# A helical minibinder on the strands of holo-[acyl-carrier-protein] synthase

The surface covered by the binder was a patch of β-strands on holo-[acyl-carrier-protein] synthase from Paenibacillaceae, with small and aliphatic side chains bordered by charged ones. A 63-residue minibinder lay across it, making contact mainly through its first two helices.

Target sequence: MIIGIGLDVVEMERMARLLAGDTGRKFAERVLTAAELVHYAGMQPRRAVEFAAGRFAAKEAVVKAFGCGIGATVGFRDIELLPDPSGRPMCRLGADAWERLGLPEAGHSIHVAITHERKLAAATAIVETVNAG

Starting binder: QSEYADRIFRRVYEKLKESGESPRALLLAGEAAFLIVAQKPDEPDESDFEYVEELFEELKEEQ

Computed backbone of the complex, before any changes:
Amino acid sequence: MIIGIGLDVVEMERMARLLAGDTGRKFAERVLTAAELVHYAGMQPRRAVEFAAGRFAAKEAVVKAFGCGIGATVGFRDIELLPDPSGRPMCRLGADAWERLGLPEAGHSIHVAITHERKLAAATAIVETVNAG
Amino acid sequence: QSEYADRIFRRVYEKLKESGESPRALLLAGEAAFLIVAQKPDEPDESDFEYVEELFEELKEEQ
């Protein structure tokens, strides 16, 4: 059963300005998990902006799907999107965030897609309950 | 732009929810809504909604 959906769109030029500023490293560290930062640090500047914009949009979409915003219940670094072997983003939520949401991780699935077009990044998130068996 | 994509996505979602469609089908509908906005910055109209629905039906048949 689907319990929530979310979609978010981010302008890549705005992301580029945030990342290029004096506080850009701190901004990236606030949005990305340590594992995501490893991917980000190895990228060329244009791809790094696309990566960060996509992850930002995806994390906003995920919290919309849970019916909350980025904050004390679910923060940016509580949400991790790393590529699977085929290169598709796989979303995991930290155990503490599941606890704060009052939801069991084992009974839920998070589906995310990230798309880039021209100057925009967009992400869609779906949260569903799943049978434990 | 985000508002346009959101309105298209939510309208299509309400239809798909009633028919019991999969989460992956809904992700594809969201992608289609975004692509419409990226190409047409104006207000979406009924043809935009119909296009997303038709694209979704084509993708569903391929599964």
């Amino acid at each position: 059963m689907i319990i929530g959906i979310g979609l978010d769109v981010v302008e890549m030029e705005r992301m580029a300005r945030l990342l290029a500023g004096d506080t850009g490293r701190k901004f990236a560290e606030r949005v990305l998990t340590a594992a995501e930062l490893v991917h980000y640090a190895g990228m060329q500047p244009r791809r790094a902006v696309e990566f960060a914009a996509g992850r930002f949009a995806a994390k906003e979409a995920v919290v919309k799907a849970f019916g909350c915003g980025i904050g004390a219940t679910v923060g940016f670094r509580d949400i991790e999107l790393l590529p699977d072997p085929s290169g598709r983003p796989m979303c995991r939520l930290g155990a503490d965030a599941w606890e704060r949401l009052g939801l069991p991780e084992a009974g839920h699935s998070i589906h995310v897609a990230i798309t880039h077009e021209r100057k925009l990044a967009a992400a869609t998130a779906i949260v569903e309950t799943v049978n434990a068996g | 732009q985000s508002e346009y994509a959101d309105r298209i996505f939510r309208r299509v979602y309400e239809k798909l929810k009633e028919s019991g469609e999969s989460p992956r089908a809904l992700l594809l509908a969201g992608e289609a809504a975004f692509l419409i906005v990226a190409q047409k910055p104006d207000e979406p109209d009924e043809s935009d909604f119909e296009y997303v629905e038709e694209l979704f039906e084509e993708l569903k048949e391929e599964q």

All structures and outcomes here were model predictions, and none was checked by experiment. Each step changed the reference, meaning the best design so far, and was compared with it. Edits always refer to binder residues.

## Side chains facing the strands

Step 1 made the edit Arg10Trp in the first helix, where the arginine lay against the target's Ile5. Predicted affinity decreased. The variant could not be placed reliably on the target, so any explanation is tentative, but a rigid indole may not have fitted where a flexible chain had.

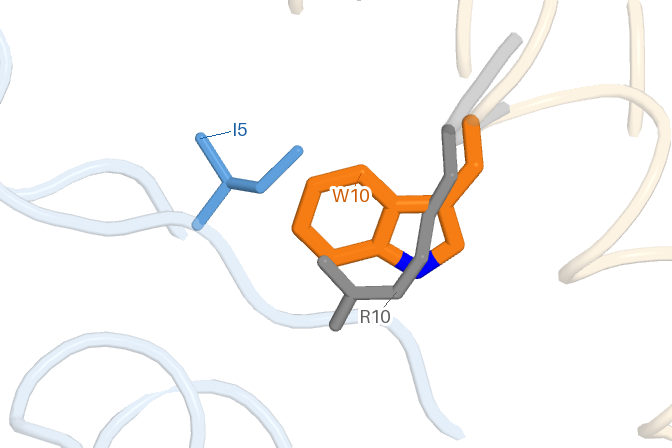
Arg10Trp beside the target's Ile5, with the old side chain in gray, the new one in orange and target residues in blue. Dashes in these pictures mark polar contacts in a single prediction; a bond that most other predictions lack is treated as absent in the text.

Step 2 combined Tyr13Arg with Glu31Arg. The tyrosine had rested on the target's Ile2 and Ile5, and the glutamate, in the second helix, on its Thr115. The pair was predicted to impair binding, and the binder's position became uncertain. Losing an aromatic cover for the isoleucines and reversing a charge were both plausible causes.

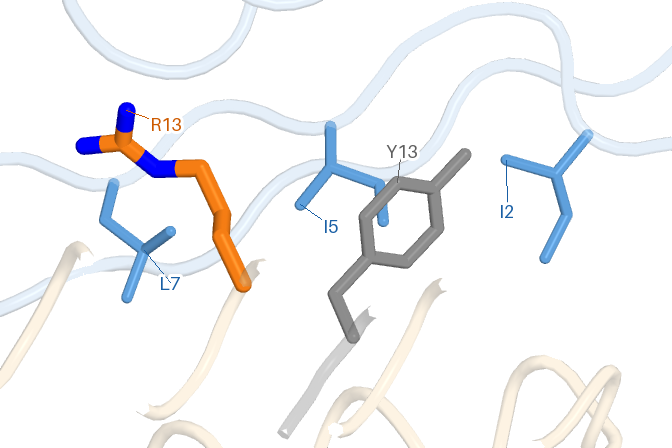
Tyr13Arg with the target's Ile2, Ile5 and Leu7.

In step 3, Glu31Gly removed the side chain that met the target's Thr115. This variant was predicted to bind more weakly, and no dependable arrangement emerged. Glycine offers little surface and tends to destabilize helices, either of which could have mattered.

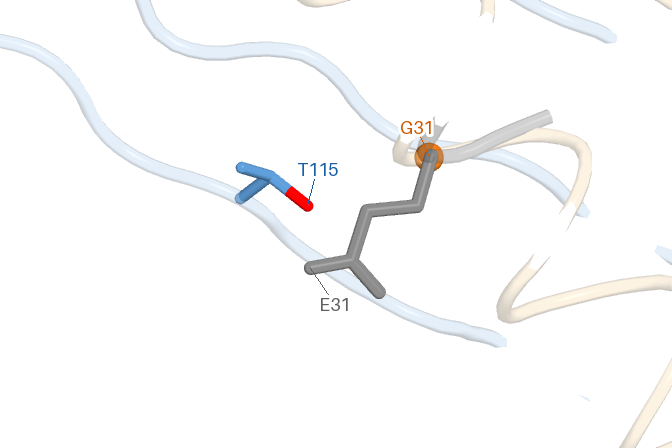
Glu31Gly next to the target's Thr115.

Phe34Leu, in step 4, altered a second-helix residue that sat among the target's Val9, Thr115, Glu117, Leu120 and Ala122. The edit was expected to hurt, and it left the complex poorly defined. Leucine is also hydrophobic, but probably could not span this site as the broad ring did.

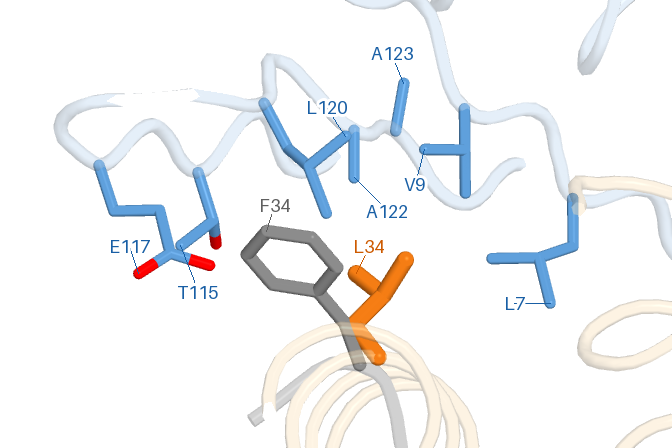
Phe34Leu among the target's Val9, Thr115, Glu117, Leu120 and Ala122.

## The first helix and the far end of the second

Step 5 introduced Asp6Glu in the first helix, where the aspartate only grazed the target's Leu7. Predicted affinity increased, and the variant became the reference. Glu6 lay against the target's Lys64 and formed a salt bridge with it, suggesting that one extra methylene had brought the charge within reach. Elsewhere, the binder's Tyr13 gained a hydrogen bond to the backbone of the target's Ile2, and its Leu35 met the target's Glu117.

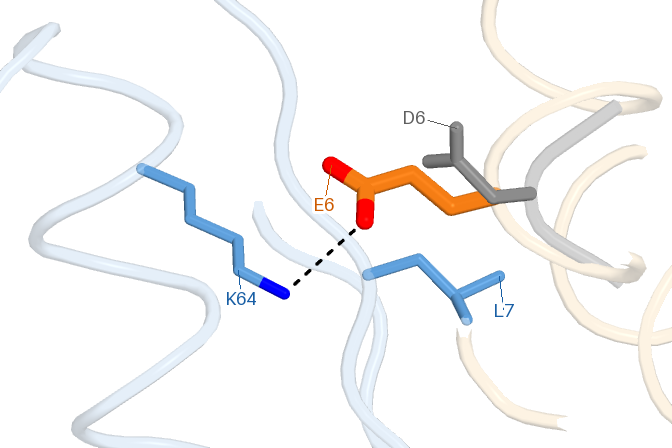
Asp6Glu with the target's Leu7 and Lys64.

Step 6 tested Ala38Gly near the end of the second helix, where the alanine's backbone hydrogen-bonded to Arg118 in a target loop. Binding was predicted to be far weaker, with no trustworthy placement. Glycine has the same backbone groups, so the likelier cause was a looser helix end or the missing methyl group.

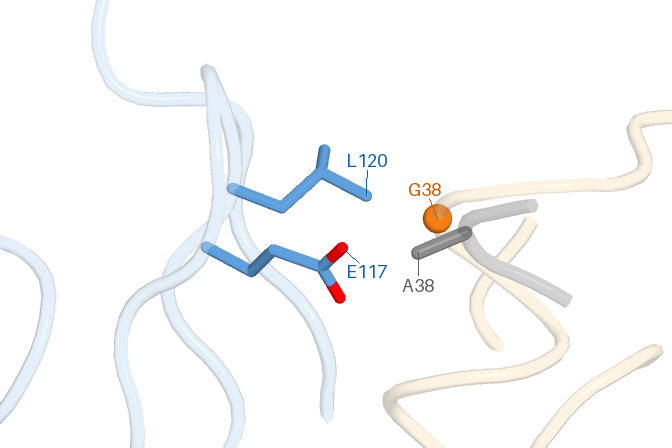
Ala38Gly near the target's Glu117 and Leu120.

In step 7, Phe34Arg replaced the ring that reached from the target's Val9 to its Leu120 and Ala122. Predicted affinity fell sharply, and the model found no convincing complex. Although the target's Glu117 offered a possible partner, a charged group was probably a poor match for this largely nonpolar site.

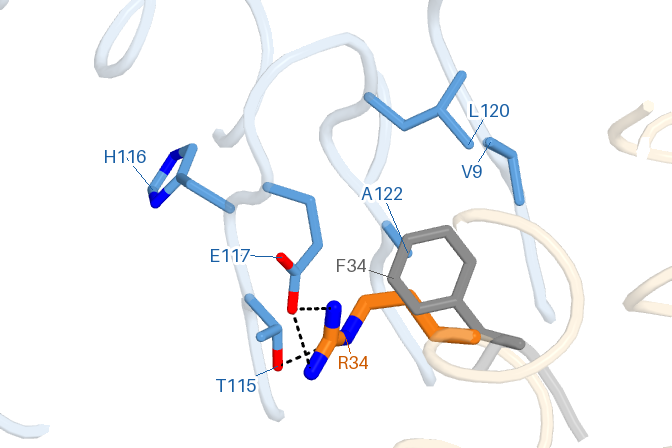
Phe34Arg with the target's Val9, Thr115, Glu117, Leu120 and Ala122.

Step 8 made Ala38Gln, at the residue whose backbone bonded to the target's Arg118. This was expected to hurt greatly, and the binding geometry was unresolved. Since glycine had also fared badly, the position seemed to disfavor both an absent side chain and a long polar one.

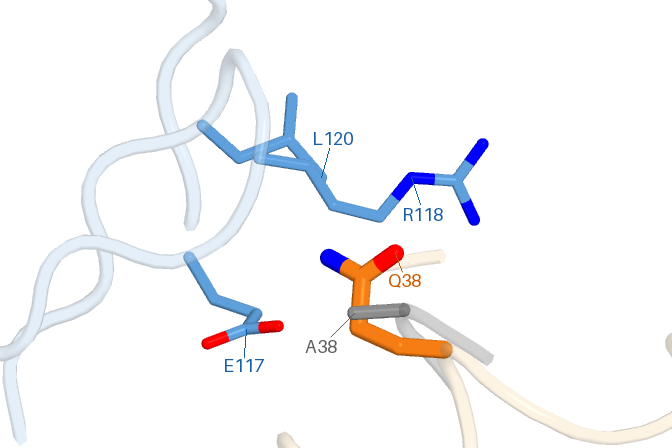
Ala38Gln beside the target's Glu117, Arg118 and Leu120.

## Both helices and the N-terminus

Tyr13Met, in step 9, exchanged a residue that covered the target's Ile2 and Ile5 and hydrogen-bonded to the Ile2 backbone. The variant was predicted to bind more weakly and could not be positioned with confidence. Methionine kept the hydrophobic character but lacked the flat ring and its hydroxyl, either of which may have been important.

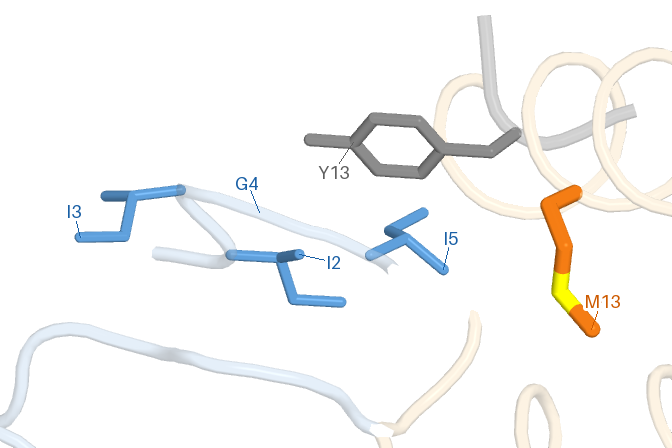
Tyr13Met along the target's Ile2, Ile3, Gly4 and Ile5.

Step 10 applied Glu31Asn to the residue lying against the target's Thr115. A large decrease in affinity was predicted, and the binder's placement was again doubtful. Asparagine is shorter, uncharged and less suited to a helix, and the result did not distinguish among these differences.

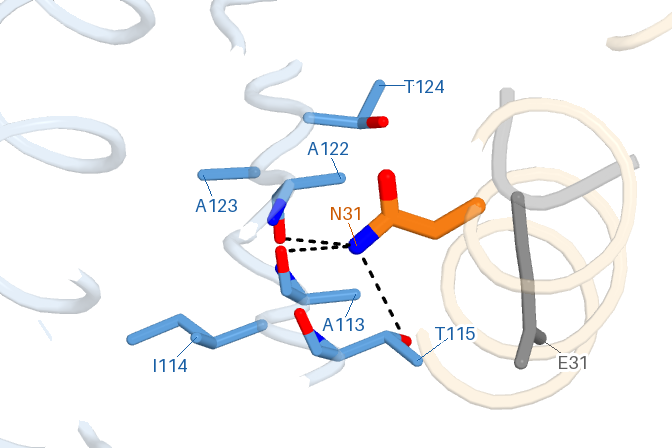
Glu31Asn near the target's Ala113, Thr115, Ala122 and Thr124.

Step 11 paired Gln1Leu with Ala5Phe. The terminal glutamine had only brushed the target's Leu120, while the alanine, in the first helix, sat against its Leu7. Together the edits were predicted to impair binding, and they gave no reliable structure for the complex. A phenyl ring may have crowded the space of a methyl group, but neither edit could be blamed individually.

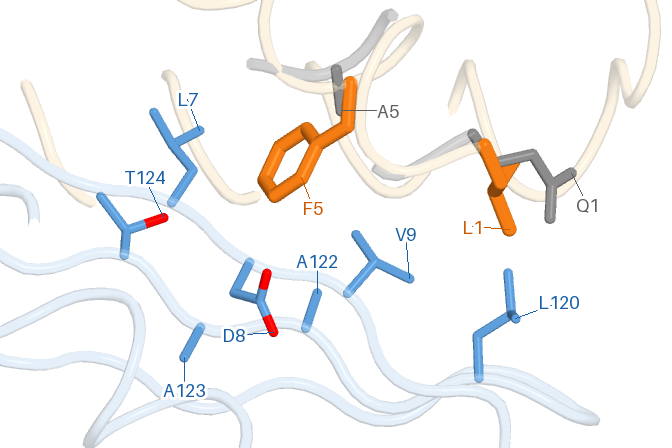
Ala5Phe and Gln1Leu with the target's Leu7, Val9 and Leu120.

Step 12 brought together Arg24Thr and Ala38Val at opposite ends of the second helix. The arginine had been close to the target's similarly charged Arg88, and the alanine had made the backbone hydrogen bond to its Arg118. This design was predicted to bind more tightly, so both edits entered the reference.

Thr24 made no lasting contact, whereas Val38 nestled against the target's Glu117 and Arg118. The binder's Ala5 lost contact with the target's Leu7, and its Tyr13 lost the hydrogen bond to the target's Ile2. Relief of charge repulsion, added contact from a compact nonpolar side chain, or both could have explained the gain.

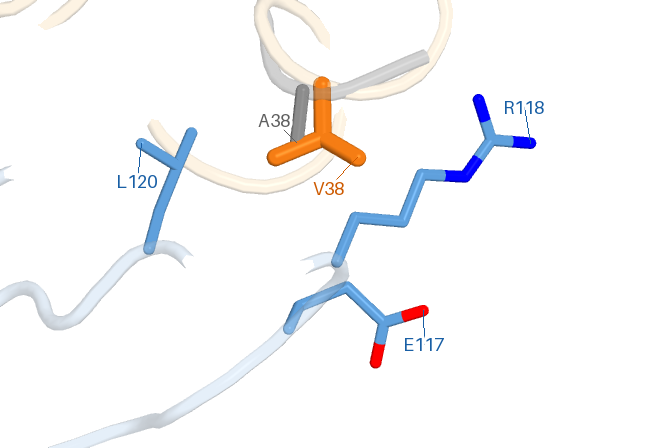
Ala38Val with the target's Glu117, Arg118 and Leu120.

In step 13, Tyr13Glu and Phe34Thr replaced the ring over the target's Ile2 and Ile5 and the ring beside its Val9 and Leu120. Predicted affinity dropped steeply, and no credible binding mode remained. The shares of the two edits were unknown, but the result agreed with earlier signs that both sites preferred aromatic residues.

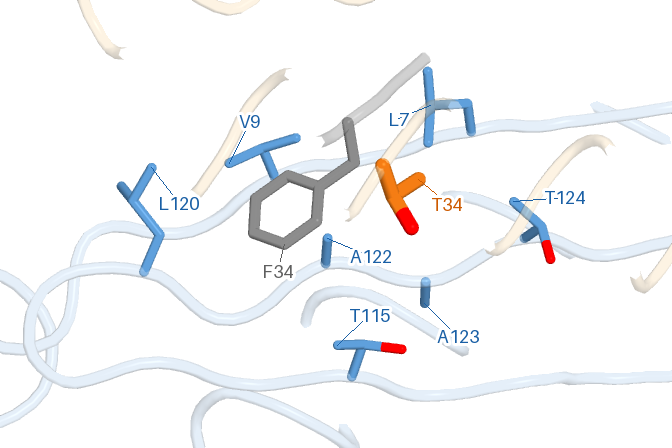
Phe34Thr among the target's Val9, Thr115, Leu120 and Ala122.

Step 14 tried Gln1Leu alone, changing the residue that skimmed the target's Leu120. It was predicted to impair binding severely. Leu1 did settle against that leucine, so the contacts did not explain the loss. An added hydrophobic contact was evidently no guarantee of a better prediction.

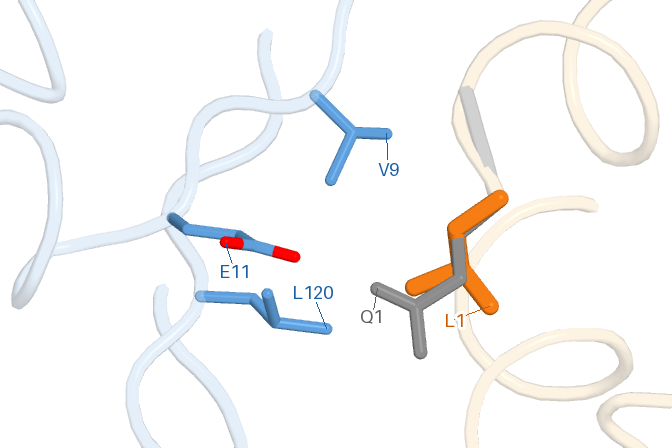
Gln1Leu near the target's Val9, Glu11 and Leu120.

Glu31Met followed in step 15, at the position facing the target's Thr115. The variant was predicted to bind much more weakly, and its orientation was uncertain. Methionine is long and favors helices, so reach and helix stability alone could not account for the preference for glutamate. The carboxylate itself may have mattered, although no salt bridge to the target was evident.

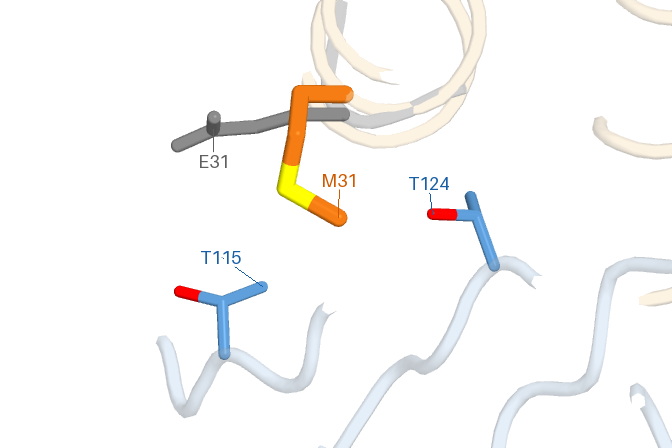
Glu31Met with the target's Thr115 and Thr124.

## Around and within the contact face

Step 16 made Val12Leu at a first-helix position with no persistent target contact. The edit was expected to help and was carried forward. Leu12 did not engage the target either, but the binder's Pro23 touched the target's Ile126, and its Glu31 lost contact with the target's Thr115. The effect was probably indirect, perhaps through leucine's greater helix propensity or a better fit within the binder.

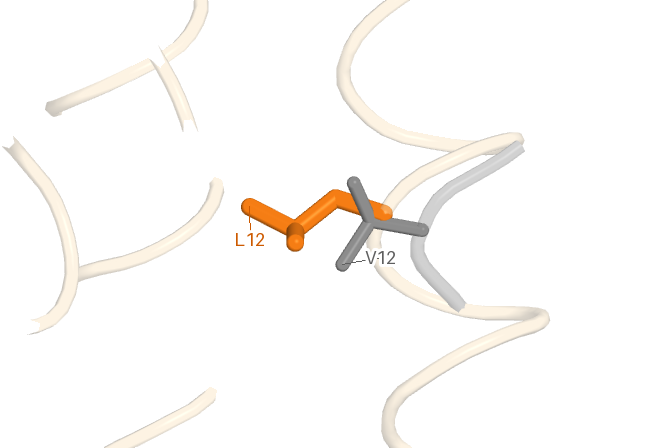
Val12Leu, with no target residue close enough to be drawn.

In step 17, Ile36Val shortened a second-helix side chain that also made no regular contact with the target. Predicted affinity increased, and this variant became the reference. Val36 stayed clear of the target, while the contact between the binder's Pro23 and the target's Ile126 disappeared. The contacts offered no explanation, though a small adjustment inside the binder was possible.

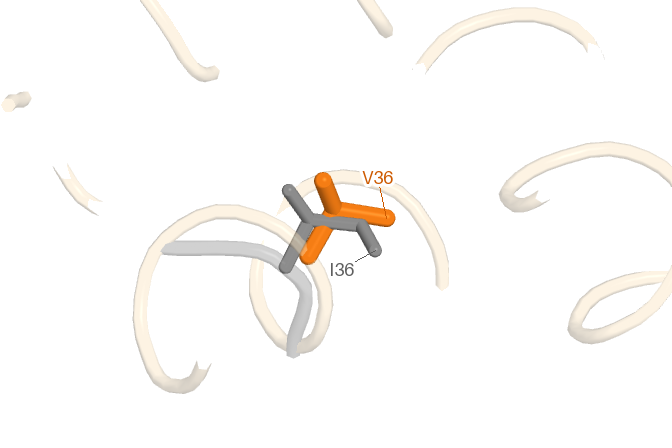
Ile36Val, with no target residue near enough to show.

Step 18 combined Ser22Thr and Lys40His in the loops flanking the second helix, where neither residue held a contact with the target. Predicted binding was essentially unchanged, and the reference was kept. The new side chains were equally uninvolved, which was consistent with a neutral result.

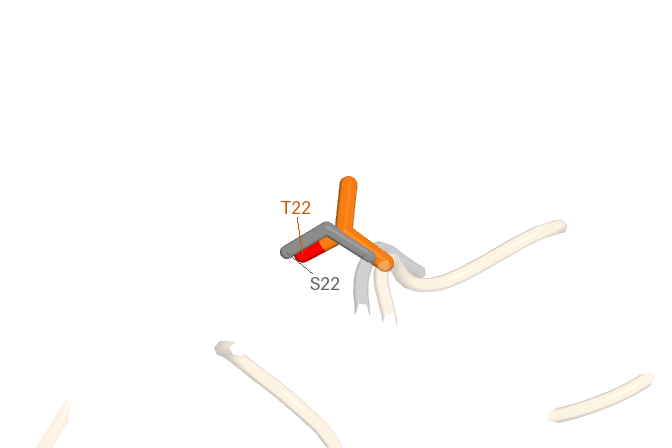
Ser22Thr, with no target residue in drawing range.

Step 19 introduced Leu27Trp in the second helix, where the leucine fitted against the target's His111, Val112, Ala113, Thr124 and Ile126. This was expected to hurt badly, and the model could not settle on a complex. The indole was probably too large for a site that leucine already filled.

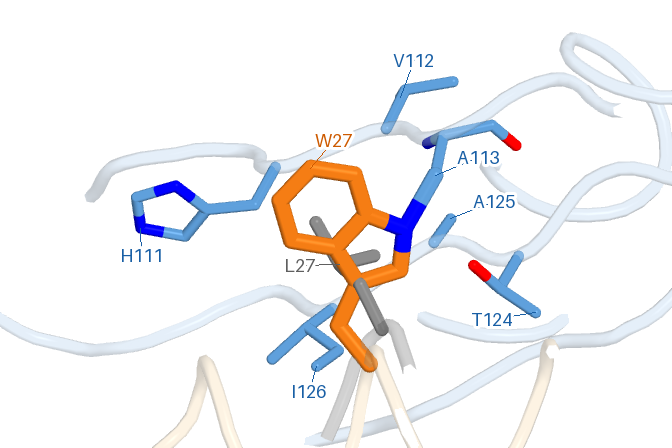
Leu27Trp with the target's His111, Val112, Ala113, Thr124 and Ile126.

## What the target wants from a binder

The best design was the reference established in step 17, carrying Asp6Glu, Val12Leu, Arg24Thr, Ile36Val and Ala38Val. It was predicted to bind far more tightly than the starting binder, and its interface was modelled with confidence.

Final binder: QSEYAERIFRRLYEKLKESGESPTALLLAGEAAFLVVVQKPDEPDESDFEYVEELFEELKEEQ

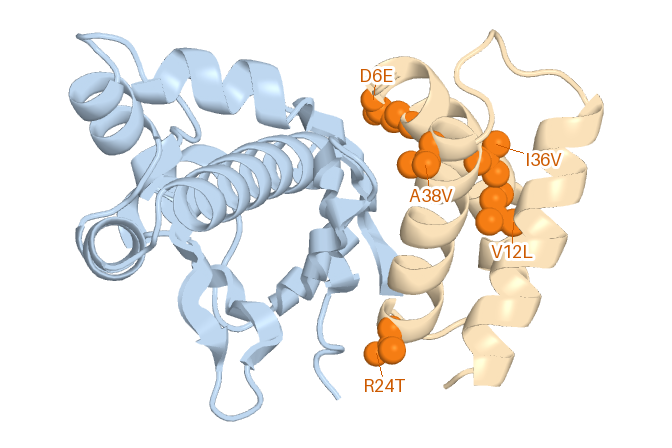
The whole final complex, with the target in pale blue, the binder in pale orange and side chains that differ from the start as orange spheres.

The predictions favored a closely fitted, largely nonpolar face over the strands. They preferred aromatic rings at binder position 13, over the target's Ile2 and Ile5, and at position 34, beside its Val9, Leu120 and Ala122. Leucine suited position 27, against the target's Ala113, Thr124 and Ile126. The binder's Phe9, Pro23 and Leu26 completed this face but were never varied.

Around it, the predictions favored glutamate at binder position 6, long enough to reach the target's Lys64, and arginine over tryptophan at position 10. In the final model, the binder's Arg10 hydrogen-bonded to the backbone of the target's Ile5, and its Ser2 to the target's Asp8 and the backbone of Val9. Compact alanine or valine suited position 38, with valine supported only together with the removal of arginine at position 24, near the target's Arg88. Glutamate was preferred to every alternative tried at position 31, although it ended without a steady target contact. Away from the target, Leu12 and Val36 were the favored binder residues.

The changes to avoid, according to these predictions, were replacing the rings at binder positions 13 and 34 with nonaromatic side chains, putting tryptophan at 10 or 27, using glycine or glutamine at 38, and placing leucine at the N-terminus.